A threonine, set in a helix among leucines and glutamates, gives this site on a 5'-deoxynucleotidase from Bacillota its character: one small side chain offers both a methyl group for packing and a hydroxyl for hydrogen bonding. The binder facing it is a helical minibinder of 87 residues.

Target sequence: MEPKEFLAFLARLEKLKCNTRHSWTSSGRHESVAEHSWRLAMLAMLLRDALPEVDMDKVLRMCLIHDVGEAATGDIPSFQKTDANEETERQAIAELLSPLPDGLRGELTALFAEMDALATPEARVYKALDKLEVVVQHNEAPLDTWLPLEYELNQTYGLPETAPFPPLAALREQARLDTLAKLAEKPGGC

Starting binder sequence: GREEFEKLYEELQEELAKLIKMYLKVEKNPDDGAKKKLKDIADKLKKLLKDIKELFKEADPETYNYAKELNEMAKSQFMLVEIKLNQ

Co-folded model of the target and the binder:
Amino acid sequence: MEPKEFLAFLARLEKLKCNTRHSWTSSGRHESVAEHSWRLAMLAMLLRDALPEVDMDKVLRMCLIHDVGEAATGDIPSFQKTDANEETERQAIAELLSPLPDGLRGELTALFAEMDALATPEARVYKALDKLEVVVQHNEAPLDTWLPLEYELNQTYGLPETAPFPPLAALREQARLDTLAKLAEKPGGC
Amino acid sequence: GREEFEKLYEELQEELAKLIKMYLKVEKNPDDGAKKKLKDIADKLKKLLKDIKELFKEADPETYNYAKELNEMAKSQFMLVEIKLNQ
Repeated sequence: MEPKEFLAFLARLEKLKCNTRHSWTSSGRHESVAEHSWRLAMLAMLLRDALPEVDMDKVLRMCLIHDVGEAATGDIPSFQKTDANEETERQAIAELLSPLPDGLRGELTALFAEMDALATPEARVYKALDKLEVVVQHNEAPLDTWLPLEYELNQTYGLPETAPFPPLAALREQARLDTLAKLAEKPGGC
Repeated sequence: GREEFEKLYEELQEELAKLIKMYLKVEKNPDDGAKKKLKDIADKLKKLLKDIKELFKEADPETYNYAKELNEMAKSQFMLVEIKLNQ
């Protein structure tokens, strides 16, 4: 890639720092998509030795790129986007990756396909970590930022995805206990 | 229009909360009556998700992202419910 094209691609990824999630940091700031992706990748790194039969370096790469599609789809004006199905999103990701060198483009395209298929242990671990990170982040956010649904959802989200992987199931159980402890601290049952 | 979309989104969130509450009750005290109620809520939620799927076809980027997130949440909980109903 020419340096100008490289920096132009990097500028598209900067949107992930600008895009926020329905989630807050412990300091009360809106969490960005990029921050979620970063800590998700950190989870994969920290769990490397706990999952020795899983290619955790591949999982780490999946975690880093999994929300890159939000940079692609967010660029289209709202009324011109009339079909937001899986095929349209796949086309937007393919367009985003198109200026990359053939080797890198092929590698990232294969990772997206593997994540979509959700059949390999690596893809399934990535998905489990993605949901676990959400639960952990909500436990760290002030309770007054929670939507009514989240009081229930944080108790069960990610349970089926983490269950096949004992180290993840153990972390998910601790996160469940932390959710229950957080809910019990609600003043006067208010 | 937008007002109708917001109504469906709110209803979906309410039904998903009902599903999770009923799942937690079945987890503590499983019986055929409780499992039937769980299944009935799941069936209603599947219908609501079908309605939201039409919104995906015409959604602006923000609405698309909300609908996508709710769909993923619901699919995860359906997996959990299916396991429980098959015990």

All structures and outcomes here are computed predictions, and real binding may differ. Each trial makes mutations in the running best, which at first is the starting binder.

## Trial 1: positions 60 and 76

Problem: True or false: D to V at position 60, with S to A at position 76, would boost the binder's predicted affinity.

Solution: False; predicted affinity drops sharply, and neither mutation is kept. The binder's S76, in helix 3, hydrogen bonds to target E161. Alanine has no hydroxyl and only grazes target K131, P160 and E161. The binder shifts, and its Q77 and L80 lose some packing. Loop position 60 makes no lasting contact either way, so the lost bond is the likelier cause, though it is not tested alone.

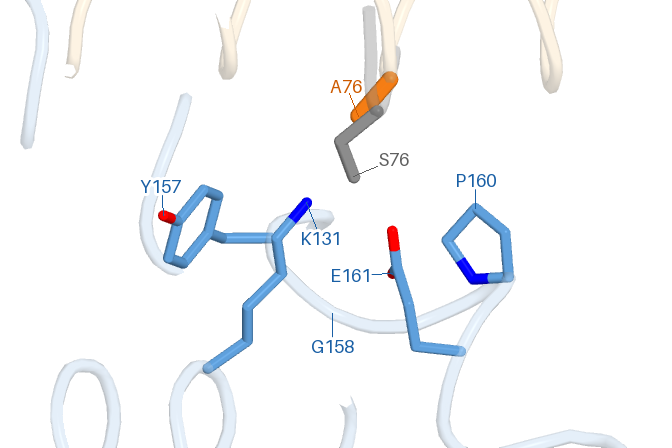
S to A at position 76 near target K131, P160 and E161, with the old side chain gray, the new one orange and target residues blue. Each close-up shows one of several predicted models, with close polar atoms joined by dashes; the text follows the consensus of the predictions, so the two can differ.

## Trial 2: positions 59 and 64

Problem: Suppose A to Q at position 59 and Y to L at position 64 are present. Is a poorer binder predicted?

Solution: Yes, a poorer one is predicted, so the running best stands. In helix 3, binder Y64 rests against target A84 and hydrogen bonds to its backbone and to target E89. Leucine lacks the ring and hydroxyl and holds none of these contacts, which plausibly explains the loss. Loop position 59 stays off the target.

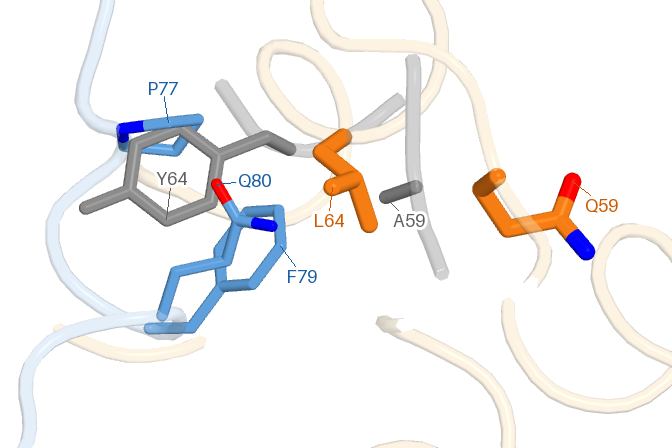
Y to L at position 64 and A to Q at position 59, with target P77, F79 and Q80 and the old binder laid onto the new pose.

## Trial 3: positions 59 and 76

Problem: Say we engineer A to W at position 59 and S to V at position 76. Gain, loss, or no real change in modelled binding?

Solution: A large predicted loss, and the pair is dropped. The variant cannot be placed reliably, so its contacts are unknown. Valine, like alanine, cannot hydrogen bond to target E161, and a bulky tryptophan may also disturb the binder's loop.

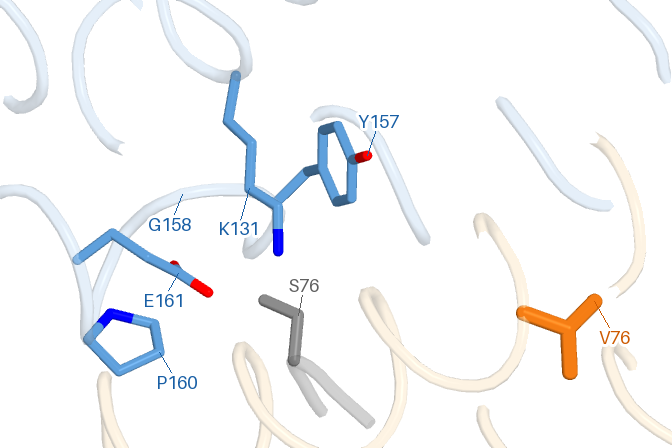
S to V at position 76, overlaid on the earlier pose beside target Y157, P160 and E161.

## Trial 4: positions 20 and 77

Problem: With I to K at position 20 and Q to R at position 77, is the variant expected to bind less well than the running best?

Solution: Yes, it is expected to bind far less well and is set aside. Binder I20, in helix 1, nestles against target E152, L153 and T156. Binder Q77, in helix 3, touches the latter two and hydrogen bonds to T156. No dependable pose emerges for the variant; long, charged side chains may fit this partly nonpolar patch poorly.

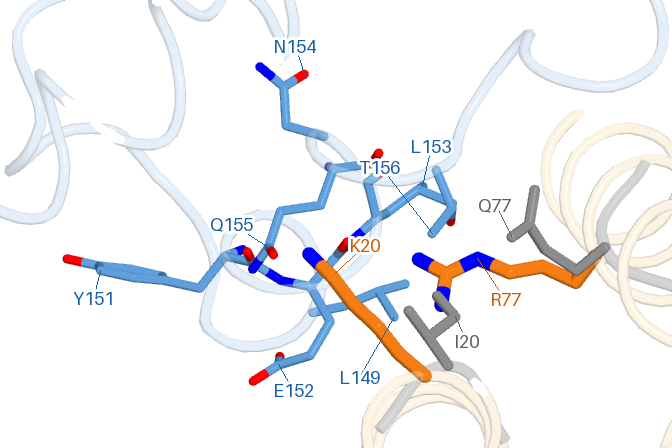
Q to R at position 77 and I to K at position 20, overlaid on the earlier pose near target E152, L153 and T156.

## Trial 5: positions 23 and 72

Problem: If we make Y to F at position 23 and E to H at position 72, do we lose predicted affinity?

Solution: Yes, predicted affinity falls, and neither is kept. In helix 1, binder F23 still leans on target T156, as the tyrosine does. In helix 3, histidine gives up the glutamate's faint contact with target K131. The pose moves, bringing binder Y64 against target K81. Either the missing hydroxyl or the missing negative charge could be responsible.

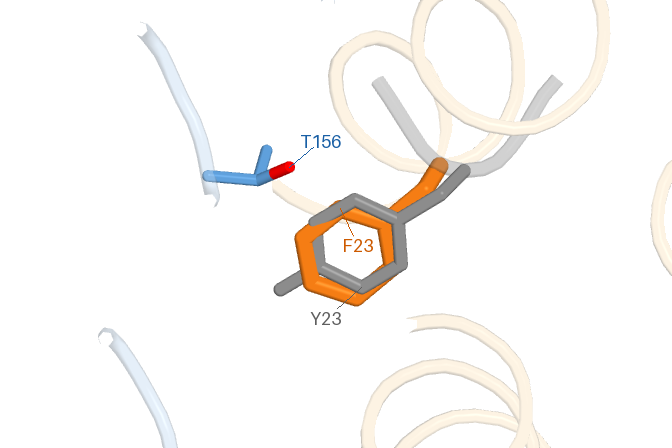
Y to F at position 23, beside target T156.

## Trial 6: positions 13 and 17

Problem: True or false: compared with the running best, Q to F at position 13 plus A to G at position 17 changes computed binding very little.

Solution: False; computed binding deteriorates greatly, and the running best stays. Both positions lie in helix 1. Binder position 13 keeps its packing against target L149, while position 17 still brushes L149 but no longer target E152. These small differences hardly explain the result, although glycine may destabilize the helix.

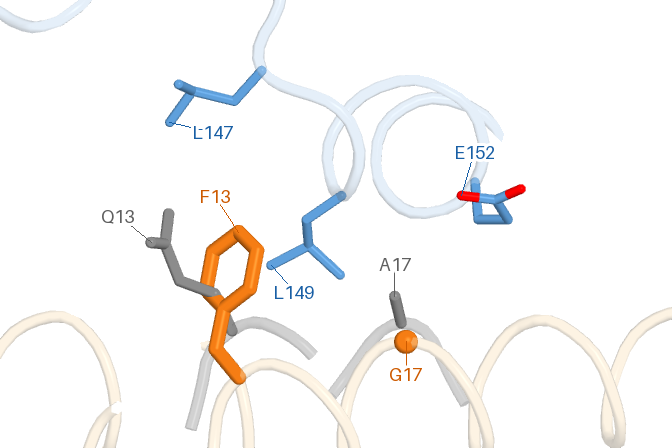
Q to F at position 13 and A to G at position 17, with target L147, L149 and E152.

## Trial 7: positions 23 and 56

Problem: True or false: Y to A at position 23, with F to L at position 56, would raise predicted affinity.

Solution: False; predicted affinity goes far down, and both are discarded. In the running best, Y23 covers target T156, and F56 in helix 2 just reaches target A84. The variant's placement is uncertain. Removing both aromatic rings may cost packing at the interface and within the binder itself.

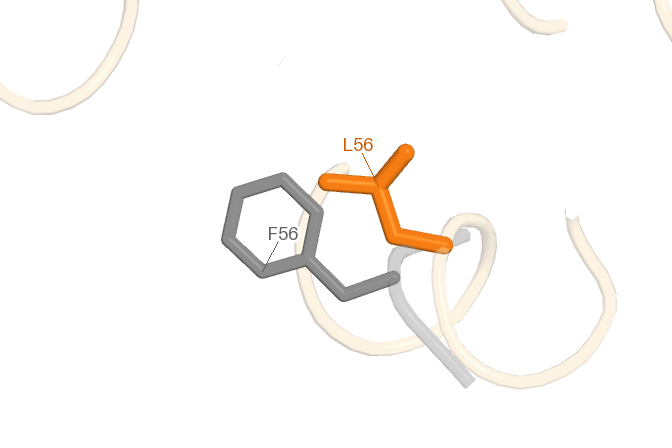
F to L at position 56, overlaid on the earlier pose, with no target residue close enough to draw.

## Trial 8: positions 20 and 73

Problem: Suppose the binder carries I to R at position 20 and M to P at position 73. Does it become a poorer binder in the prediction?

Solution: Yes, a much poorer one is predicted, and it is not carried forward. Binder M73 lies against target L153 and Y157, adjoining the patch under binder I20. The variant has no trustworthy pose. Proline probably disrupts helix 3, and arginine, like lysine, may be a poor substitute for compact isoleucine.

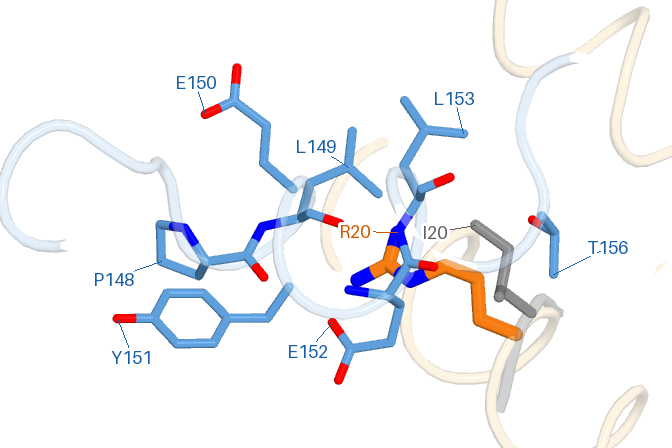
I to R at position 20, overlaid on the earlier pose near target L149, E152, L153 and T156.

## Trial 9: positions 21 and 58

Problem: Say we introduce K to L at position 21 and E to I at position 58. Gain, loss, or no real change in predicted binding?

Solution: No real change is predicted, so the running best is retained. Leucine at binder position 21, in helix 1, meets target E152 as lysine does, suggesting that this contact needs no positive charge. Position 58, in helix 2, stays clear of the target. Binder E72 gains salt bridges to target K127 and K131, and binder S76 settles against target Y157, without net benefit.

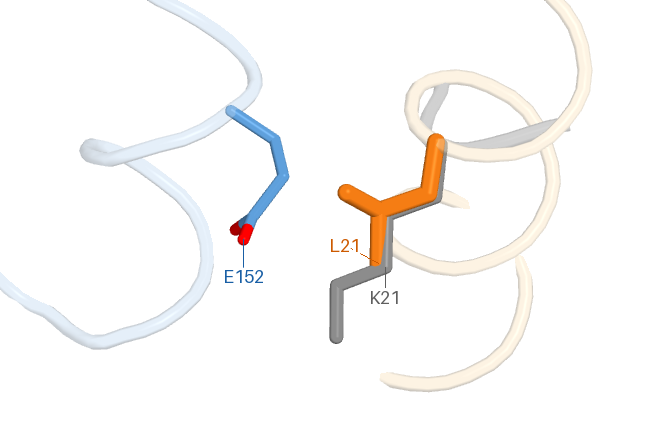
K to L at position 21, beside target E152.

## Trial 10: positions 20 and 80

Problem: Does the variant with I to M at position 20 and L to H at position 80 bind less well than the running best, as modelled?

Solution: Yes, modelled binding is far weaker, and both are dropped. Binder L80, in helix 3, sits against target T156, L159 and P160, a largely nonpolar surface that may suit histidine poorly. Methionine keeps position 20 hydrophobic but lacks isoleucine's branched shape. With no reliable placement for the variant, the contacts cannot say which matters.

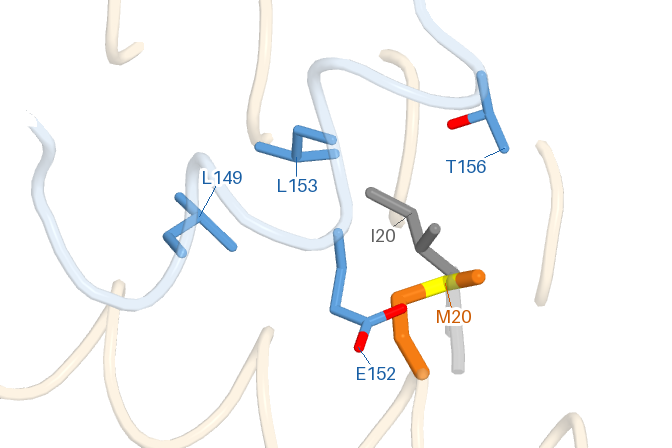
I to M at position 20, with target L149, E152, L153 and T156.

## Trial 11: positions 24 and 77

Problem: If we make L to S at position 24 and Q to A at position 77, is affinity expected to fall?

Solution: Yes, expected affinity falls steeply, and the running best stands. Binder L24, in helix 1, and Q77 both contact target T156. Serine no longer holds that contact, and alanine loses the hydrogen bond, merely skimming target P160. The binder shifts, losing packing at its L16, I20 and K21. The shorter side chains may leave both helices less well supported.

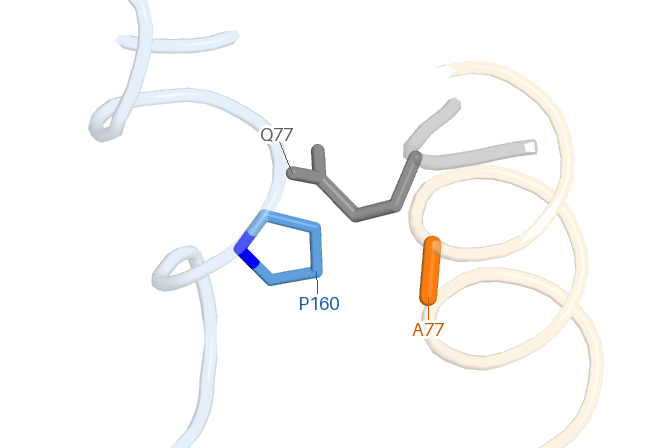
Q to A at position 77 near target P160, with the old binder laid onto the new pose.

## Trial 12: positions 12 and 18

Problem: True or false: L to S at position 12, with K to E at position 18, leaves predicted binding close to that of the running best.

Solution: False; predicted binding improves, and this variant becomes the running best. Neither helix 1 position has a persistent target contact before or after, so the contacts do not explain the gain. An indirect effect through the binder's charge or helix packing is possible.

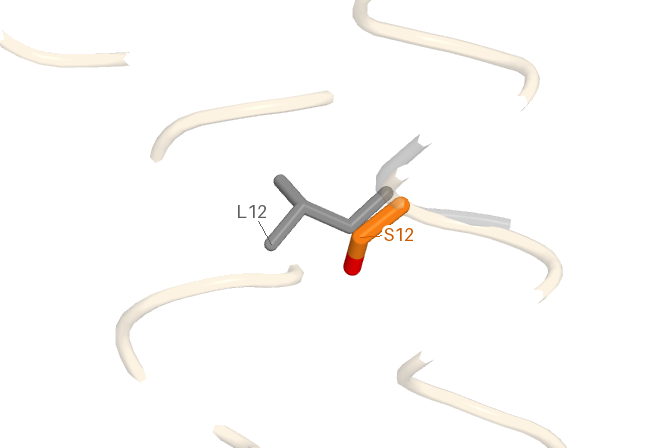
L to S at position 12, with no target residue near enough to draw.

## Trial 13: positions 23 and 80

Problem: True or false: Y to S at position 23, with L to K at position 80, would boost computed affinity.

Solution: False; computed affinity plunges, and neither is kept. Binder Y23 and L80 both press against target T156, with L80 also covering target L159 and P160. The variant finds no convincing pose. Serine removes the ring and lysine puts charge on a nonpolar patch, so either could plausibly do harm.

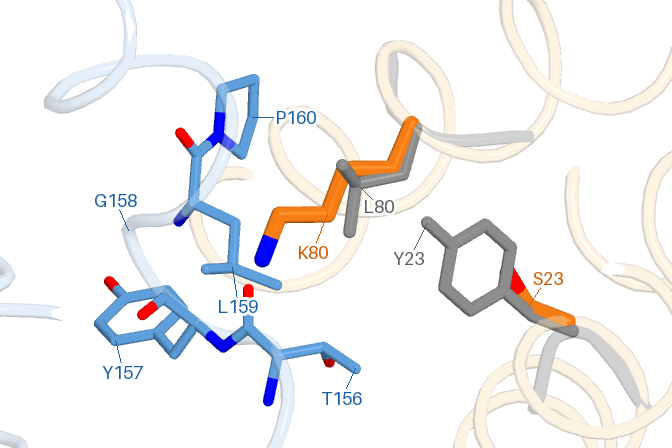
L to K at position 80 and Y to S at position 23, overlaid on the earlier pose near target T156, L159 and P160.

## Trial 14: positions 68 and 76

Problem: Suppose K to R at position 68 and S to A at position 76 are present. Should we expect a poorer binder?

Solution: Yes, a far poorer one is expected, and the running best stays. Arginine preserves the salt bridge from helix 3 to target E89. Alanine loses the serine's bond to target E161 and its packing with target Y157, while binder I20 and Q77 also lose packing. The resemblance to trial 1 points to the serine, without isolating it.

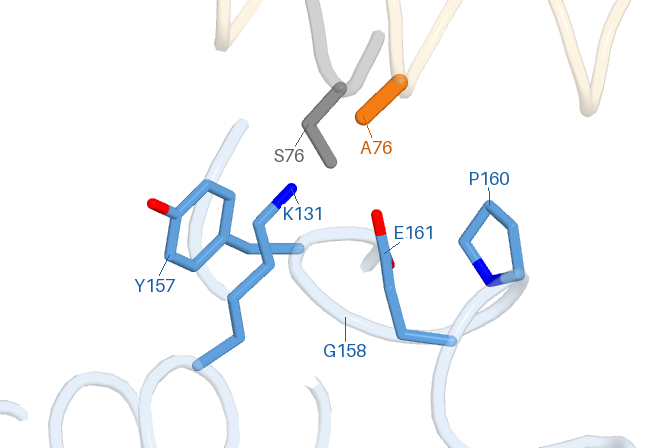
S to A at position 76, with target K131, Y157, P160 and E161.

## Trial 15: positions 72 and 79

Problem: Say we build in E to I at position 72 and M to L at position 79. Gain, loss, or no real change in modelled binding?

Solution: A predicted loss, so both helix 3 mutations are dropped. Binder E72 lightly contacts target K127 and K131, whereas isoleucine only grazes target Y157. Leucine keeps the methionine's contact with target P160. Binder Y64 gains packing with target K81, and binder Q77 loses packing with target T156. As in trial 5, removing an acid near lysines may contribute.

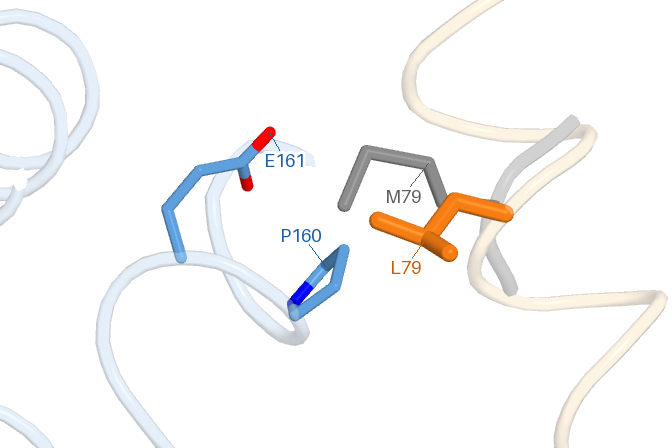
M to L at position 79, beside target P160 and E161.

## Trial 16: positions 36 and 82

Problem: Is the variant with K to E at position 36 and E to K at position 82 predicted to bind less well than the running best?

Solution: No, it is predicted to bind far better and becomes the running best. Neither position, in helices 2 and 3 respectively, engages the target before or after. Elsewhere, binder L24 gains packing with target Q155 and T156, and binder N65 with target E70, while binder I20 and Q77 lose some. The charge reversals may adjust how the helices sit, but the contacts give no clear cause.

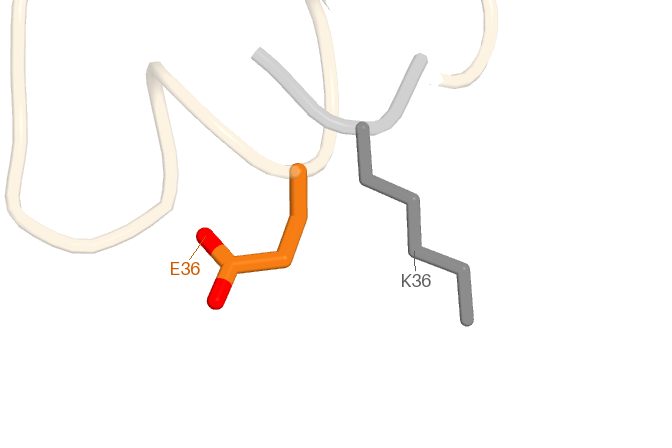
K to E at position 36, with the old binder laid onto the new pose and no target residue close enough to draw.

## Trial 17: positions 16 and 56

Problem: If we make L to I at position 16 and F to Y at position 56, do we lose computed affinity?

Solution: Yes, computed affinity falls a long way, and neither is kept. Binder position 16, in helix 1, still meets target L149. Position 56 trades a glancing contact with target K81 for packing and a backbone hydrogen bond with target N85. Among other rearrangements, binder A17 moves from target L149 to E152, and binder L24 leaves target Q155 and T156. The reseating of helix 1 may outweigh the new bond.

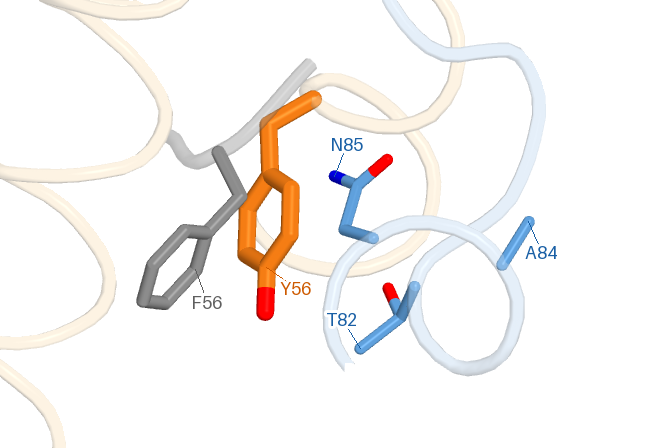
F to Y at position 56, with target T82, A84 and N85.

## The overall best and what the target favors

The overall best comes from trial 16 and is predicted to bind far better than the start, with a confidently modelled interface. It carries L to S at position 12, K to E at position 18, K to E at position 36 and E to K at position 82.

Final binder sequence: GREEFEKLYEESQEELAELIKMYLKVEKNPDDGAKEKLKDIADKLKKLLKDIKELFKEADPETYNYAKELNEMAKSQFMLVKIKLNQ

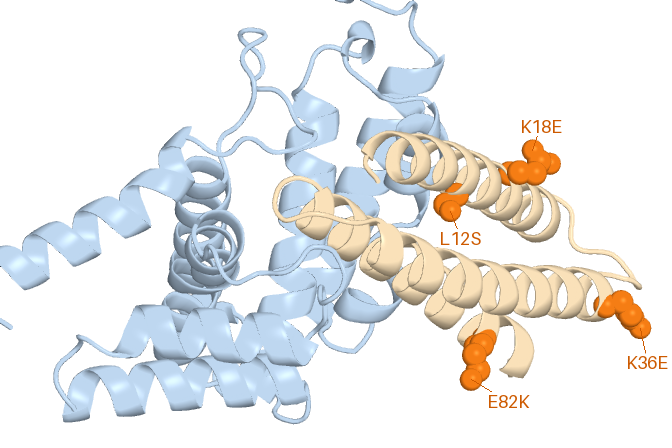
The final complex, with the target pale blue, the binder pale orange and side chains that differ from the start as orange spheres.

Because the mutations come in pairs, preferences at single positions are inferences. The predictions favor nonpolar packing along the target from L149 to P160: binder L16 and A17 against L149, branched I20 and flexible M73 against L153, aromatic Y23 and aliphatic L24 against T156, and L80 across T156, L159 and P160. Around this they favor matched polar partners: the hydroxyl of binder S76 for target E161, the amide of binder Q77 for target T156, acidic binder E72 for target K131, and binder Y64 and K68 for target E89.

The predictions disfavor long or charged side chains at binder position 20, polar ones at 80, loss of the hydrogen bonding groups at 64, 76 and 77, and glycine or proline in the contacting helices. They favor keeping the interface side chains and exploring mutations, especially of charge, at positions that do not touch the target.